Shaping a minibinder for stage 0 sporulation protein A

A largely helical surface that mixes aromatic rings with acidic and basic side chains poses a chemical problem: a binder must cover the greasy patches without stranding a charge away from water or a partner. Here that surface belongs to stage 0 sporulation protein A from Anaerotignum sp. MSJ-24, possibly just one domain of it. All structures and binding outcomes below are computed, not measured.

Target: MIQSNQLTPLNHSGEFTQSILRRLGIVPSLNGYTYLTDAINYELTSVETNVSITKCIYPTIAKKHSSSAAKVERSIRHAIEAAWKHTDTKSFEPFFGCRINKKPTNAQFVSAIAEYIKETEPKYIDYIRSIDDN

Starting binder: VDVEEFRRFADEVVRRRPEEGNMDFEEIARELFLIMVVVVDNDPGVDTKPLESVFRRILKKLRRR

Backbone model:
């Protein structure tokens, strides 16, 4: 039932995903950027909670891009590693709700960003509507 | 990030020419909203009126005439 995963007023557009990845220093030229965008958006639109990244997300992205699940995993991991190494760790705190001292795993990163967007994008839409009415 | 730093950044963005590299003001508005959330979370007592003023100017650039 495709309609059941559309319970929010808006489909998540994926554009907040791109904005957040940029703030974390994940540049669009990386294959990991595209795969991360797809992974996060997959979780945003999924009816199920706790979607397995290994069993569901990597294979789905790999099929979409004519790639392999292993390459998808590696590309995402390398993008997160680069962001962790070159971006102030304080930049990660808003998305994880706390200070983190270790590089997040692929699953931790995707879940944290997806949860942040689920809470924040509706607020943005409401805020824009409230301002635009003037 | 504090309110004054937010304002300086937003003023710089607003001053950029709209035709420059097909600037996506919708993307800019989203980024500034994310920053505003962080500012308010870090200082719940902050006066948000200056932040809203900046936001209104950016949204004005998004509107077609």

The starting binder has 65 residues and no reliably predicted position on the target. Each design is compared with the reference, the best binder so far, which stays in place unless a design beats it. Swaps are always in the binder.

1. R30, F33 and L34 lie on the binder's second helix, with no known partners. Does R30→S/F33→I/L34→Q cost us anything in binding? Yes, predicted binding is lost. The variant also lacks a dependable placement, so contacts cannot explain the drop.

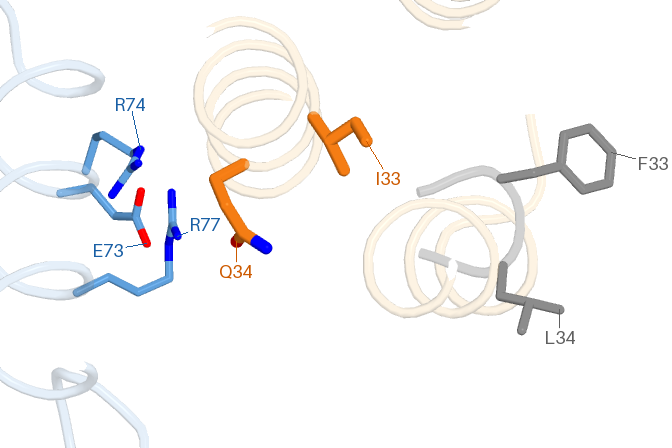
L34→Q and F33→I near target E73, R74 and R77, with the old binder laid onto the new pose; old side chains are gray, new ones orange and target residues blue. Only one of the repeated predictions is pictured each time, with dashes for its possible hydrogen bonds; only those that persist from model to model count as bonds in the text.

2. L34 and V38 on the second helix and L59 on the third have no assignable contacts. True or false: L34→M/V38→G/L59→N strengthens binding. False; predicted binding is essentially unchanged. Docking remains uncertain, which leaves these positions' preferences open.

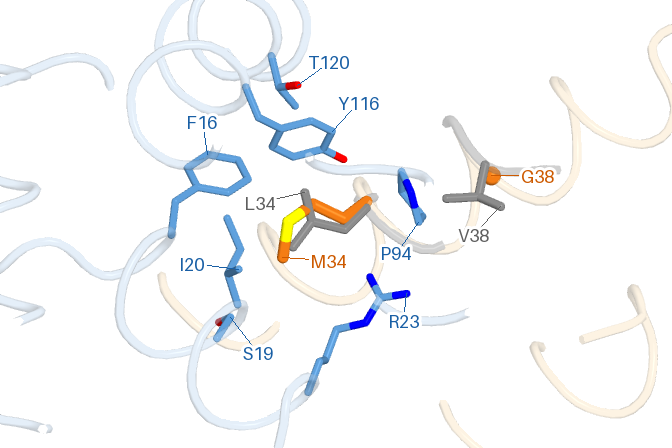
L34→M and V38→G with target F16, R23, P94 and Y116.

3. With the partners of A29, R30 and L59 unknown, indicate whether A29→I/R30→F/L59→A raises, lowers or preserves binding. It is predicted to lower it. The second helix gains hydrophobic bulk, but no trustworthy interface emerges to show why binding suffers.

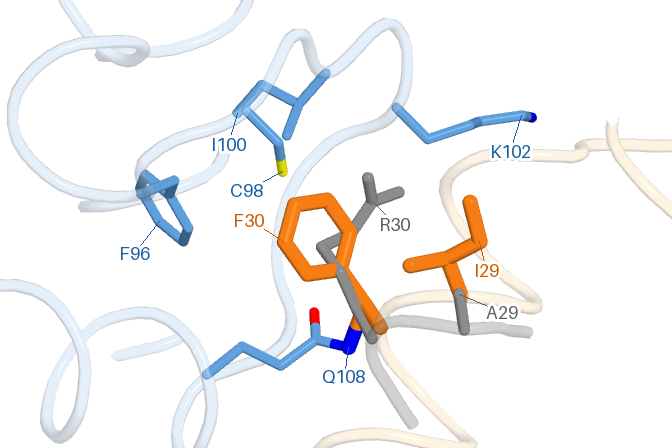
R30→F and A29→I near target F96, C98 and I100, with the old binder laid onto the new pose.

4. R30, L34 and the third helix's F55 likewise have no established contacts. Could R30→V/L34→V/F55→L boost affinity? Yes, the predicted boost is large, and this becomes the reference. The binder now docks convincingly: V30 rests against target E15, F16 and Y124, V34 against target F16, and L55 against target Y127. Smaller nonpolar side chains plausibly let the helices settle onto these rings, though the three swaps share the credit.

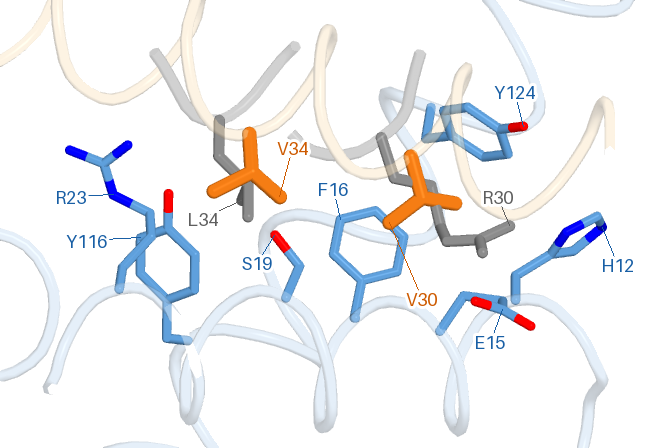
R30→V and L34→V with target E15, F16 and Y124.

5. Binder F33 nestles among target T120, K123, Y124 and Y127, V37 grazes target Y116 and T120, and R63 forms a salt bridge with target D132. If F33→H/V37→I/R63→K were built, would it beat the reference? Probably not; it is predicted to fall far short. The docking becomes unreliable. Putting polar histidine in place of a well-enclosed phenyl ring is a likely cause, although lysine may also reach the aspartate less well.

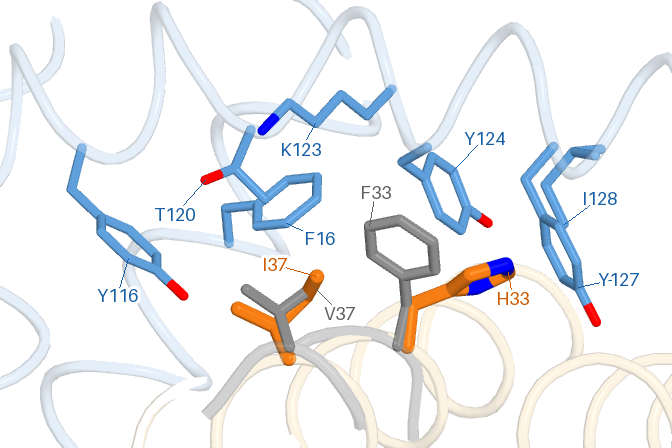
F33→H and V37→I with target Y116, T120, Y124 and Y127, the variant laid onto the earlier design's pose.

6. Binder E26 hydrogen-bonds to target H12. E52 and L55 both lean on target Y127, and E52 adds a backbone hydrogen bond to it. Weaker or stronger: the binder with E26→Q/E52→D/L55→R? Much weaker, by prediction, with no settled placement. Arginine probably suits the nonpolar contact at 55 poorly, and removing the charge at 26 may contribute.

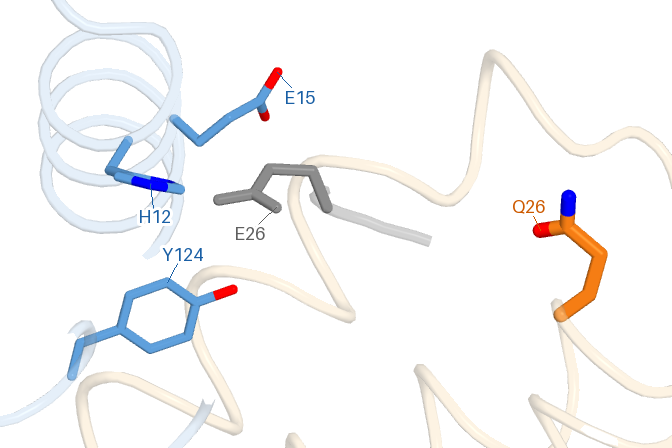
E26→Q with target H12, E15 and Y124, the variant laid onto the earlier design's pose.

7. Binder E26 and E52 still engage target H12 and Y127 respectively, while K61 has no lasting partner. Does E26→D/E52→F/K61→E cost us anything? Yes, predicted binding falls steeply, and the docking is again uncertain. Aspartate keeps the charge but may be too short to reach the histidine. Designs 6 and 7 both alter 26 and 52, so they cannot separate the two.

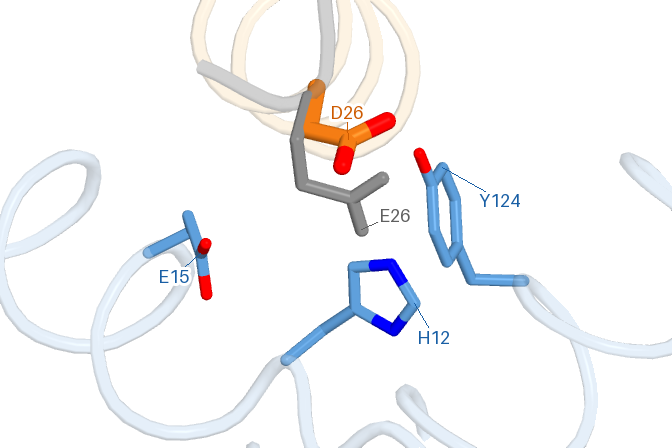
E26→D with target H12, E15 and Y124.

8. On the second helix, I35 brushes target R23, V37 target Y116 and T120, and N42 target P94. True or false: I35→G/V37→K/N42→H strengthens binding. True, predicted binding improves, and the reference moves to this design. K37 lies against target T120, though near the like charge of target K123; G35 still skims target R23, and H42 finds no consistent partner. An unfavorable approach of binder E27 to target E15 disappears, which may help, but the contacts explain the gain only weakly.

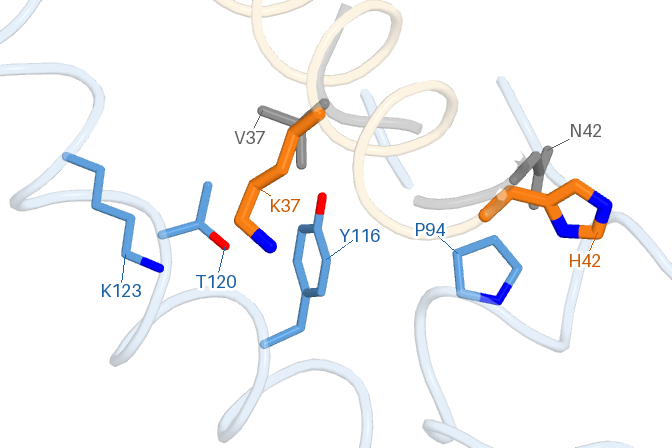
V37→K and N42→H with target P94, Y116, T120 and K123.

9. F9, on the first helix, grazes target R23, V38 rests on target P94, and D41 has no regular partner. Indicate whether F9→W/V38→T/D41→Y raises, lowers or preserves binding. It raises predicted binding, giving a new reference. Y41 spreads over target E93, P94 and G97 and hydrogen-bonds to the backbone of target C98. Binder T38 and V34 pick up target F95, K37 leaves target T120, and W9 stays marginal. Tyrosine, offering both a broad ring and a hydroxyl, seems the likeliest contributor.

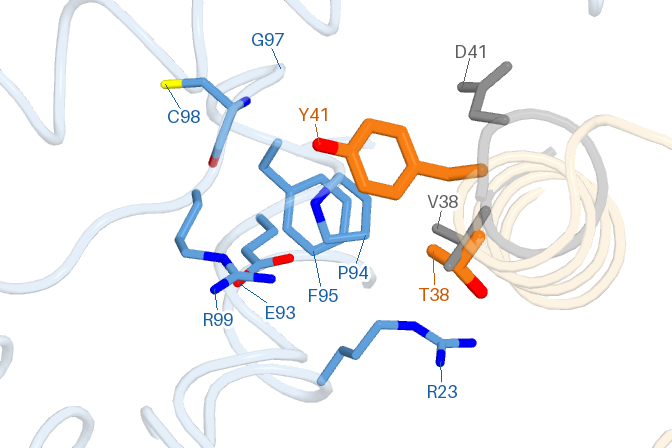
V38→T and D41→Y with target E93, P94, F95, G97 and C98.

10. In this reference, binder E27 is again close to the like-charged target E15. E31 only skims target S19, R22 and R23, and P50 has no stable contact. Could E27→S/E31→D/P50→G boost affinity? Yes, the model predicts a gain, and all three swaps carry forward. D31 sits against target S19, hydrogen-bonds to it and forms a salt bridge with target R22. S27 lightly touches target E15 and Q18, while G50 remains unengaged. Removing one repulsive acid and shortening another to fit its partners probably both help.

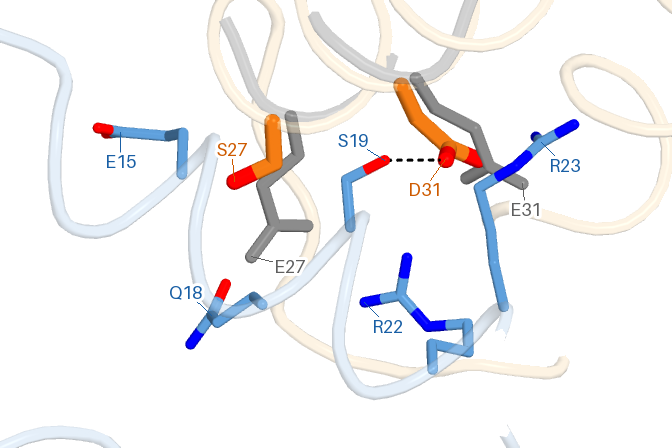
E31→D and E27→S with target E15, Q18, S19 and R22.

11. R17 and P18, on the binder's first helix, make no steady contact, whereas E52 holds target Y127. If R17→H/P18→R/E52→R were built, would it beat the reference? Probably not; predicted binding is far weaker. None of the new residues engages the target consistently, and packing is lost between binder D31 and target S19 and between binder T38 and target P94 and F95. Such scattered losses suggest that the whole binder shifts.

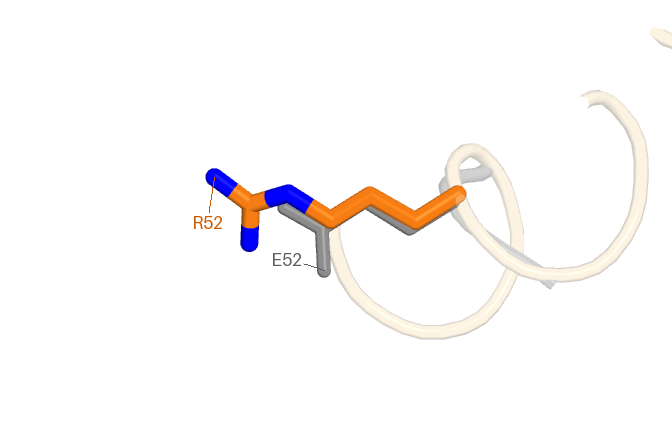
E52→R, with the old binder laid onto the new pose and no target residue close enough to draw.

12. On the third helix, E52 contacts target Y127, while S53 and K61 have no fixed partners. Weaker or stronger: the binder with E52→R/S53→E/K61→E? Neither; the predictions are about even. R52 keeps both the packing and the backbone hydrogen bond, although binder R56 loses its bond to target S130. A backbone bond needs no particular side chain, which may explain the tolerance. Design 11's drop therefore probably involves its first-helix swaps.

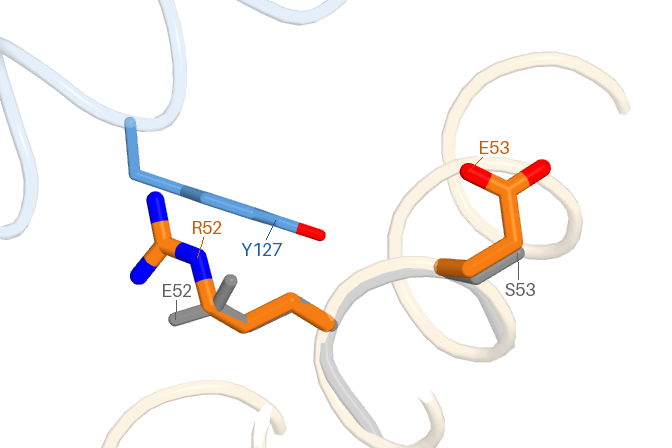
E52→R and S53→E with target Y127.

13. Binder V13 on the first helix, N22 in a loop and I58 on the third helix all lack steady target contacts. Does V13→I/N22→D/I58→V cost us anything? Yes, predicted binding weakens. The new residues stay off the interface, yet binder Y41 loses its bond to the backbone of target C98. Altered packing within the binder could be responsible; direct contacts do not account for it.

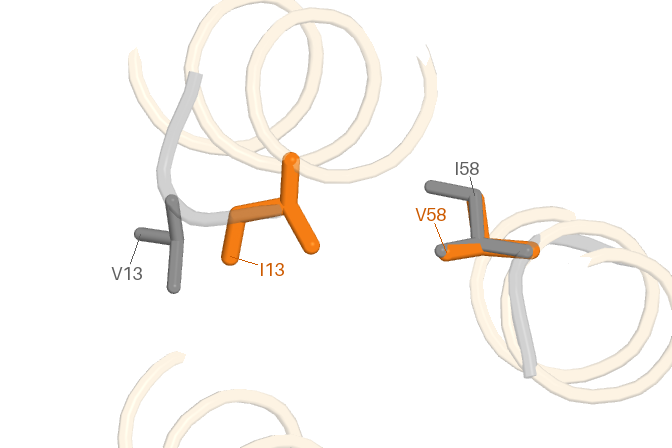
V13→I and I58→V, with no target residue close enough to draw.

14. Binder E26 now lies against target H12 and E15 and hydrogen-bonds to target Y124. F33 occupies its site by target Y124 and Y127, and R56 engages target Y127, S130 and I131. True or false: E26→R/F33→M/R56→H strengthens binding. False; predicted binding gets much weaker. R26 gains a salt bridge with target E15 and a bond to the backbone of target N11, and K37 engages target Y116 and T120. But M33 retains only target Y124, the bonds to target Y124 and S130 go, and binder D31 and T38 lose packing. New polar contacts apparently cannot repay the lost fit.

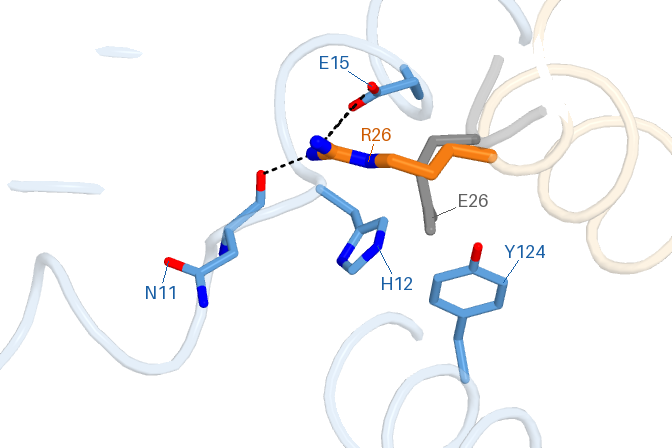
E26→R with target N11, H12, E15 and Y124.

15. Binder T38 covers target P94 and F95, Y41 spans target E93, P94, G97 and C98, and L59 meets target I131. Indicate whether T38→L/Y41→T/L59→Y raises, lowers or preserves binding. It lowers predicted binding sharply. L38 adds target R23 and Y59 adds target I128, but T41 merely grazes target P94, and binder E26 and D31 shed contacts. Losing the ring at 41 probably hurts, and the bulkier newcomers may also unseat the helices.

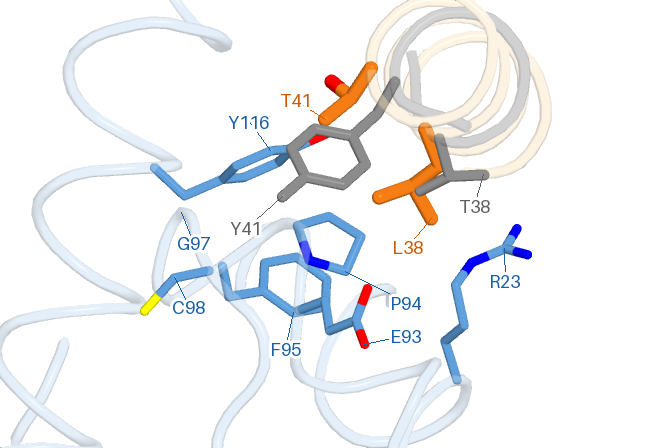
Y41→T and T38→L with target R23, P94, F95 and C98.

16. Binder V30 fits against target E15, F16 and Y124, and E52 against target Y127. K60 touches target I131 and bonds to the backbone of target N134. Could V30→F/E52→V/K60→Q boost affinity? No, predicted affinity declines. F30 reaches target F16, S19, I20, T120 and Y124, and K37 engages target Y116 and T120, but binder D31, V34 and T38 each lose packing. V52 keeps the old contacts, while Q60 drops the hydrogen bond. The large ring may prop its neighbors off the surface.

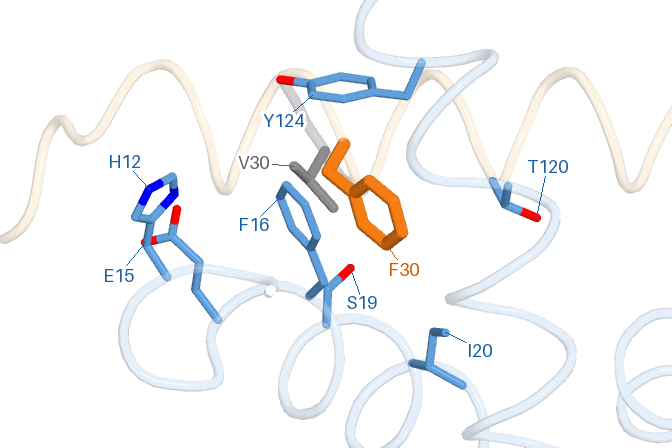
V30→F with target F16, S19, I20, T120 and Y124.

17. Binder S27 skims target E15 and Q18, F33 sits among target T120, K123, Y124 and Y127, and E52 holds target Y127. If S27→A/F33→Y/E52→R were built, would it beat the reference? Probably not; they are predicted to be even. Y33 keeps its partners except target K123, R52 again preserves its contacts, and A27 just reaches target E15. Retaining a six-membered aromatic ring at 33 likely preserves the fit.

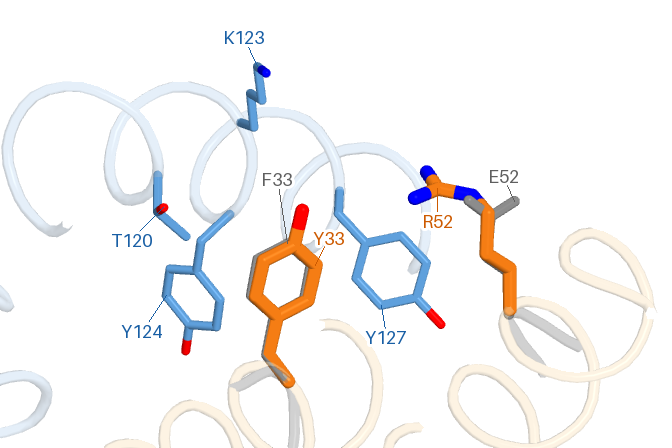
F33→Y and E52→R with target T120, K123, Y124 and Y127.

18. Binder V30, F33 and L55 together cover target F16, Y124 and Y127. Weaker or stronger: the binder with V30→M/F33→K/L55→M? Far weaker in the model, and no longer reliably docked. Lysine probably brings a charge where a ring fitted, and the flexible methionines may add to the cost.

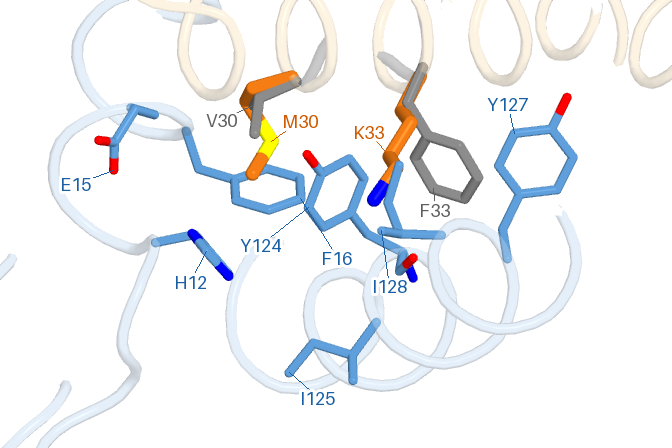
V30→M and F33→K with target F16, Y124 and Y127, the variant laid onto the earlier design's pose.

The best overall is design 10, which accumulates the swaps of designs 4, 8, 9 and 10. It has a confidently modelled interface and is predicted to bind far better than the start.

Final binder: VDVEEFRRWADEVVRRRPEEGNMDFESIAVDLFVGMKTVVYHDPGVDTKGLESVLRRILKKLRRR

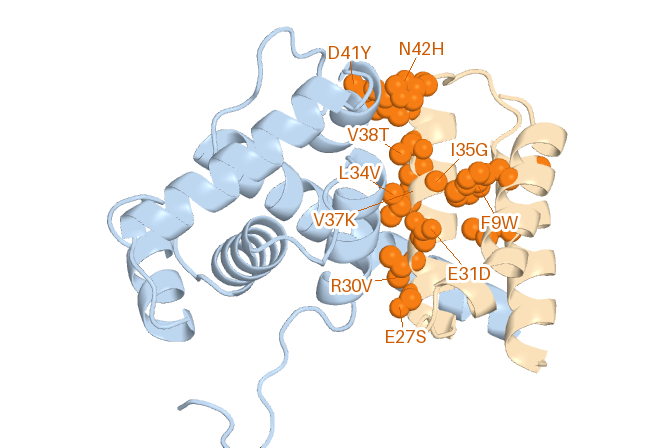
The final complex, with the target pale blue, the binder pale orange and side chains that differ from the start shown as orange spheres.

Since every design changes several residues, preferences at single positions remain inferences. The predictions favor a snug nonpolar center over target F16, Y124 and Y127: compact valines at binder positions 30 and 34, phenylalanine or tyrosine at 33, and leucine at 55. Beside target P94 and F95, they favor a small side chain at 38 and tyrosine at 41.

Around that center, they favor binder E26 by target H12 and Y124, a small neutral residue at 27, and D31 by target S19 and R22. On the third helix, R56, L59 and K60 gather around target I131, and R63 pairs with target D132. Position 52 accepts glutamate or arginine.

The predictions argue against extra bulk at 30, histidine or flexible chains at 33, a charge at 55, and an acid at 27 facing target E15. They also counsel care with residues off the interface, and with any new contact that comes at the expense of its neighbors' fit.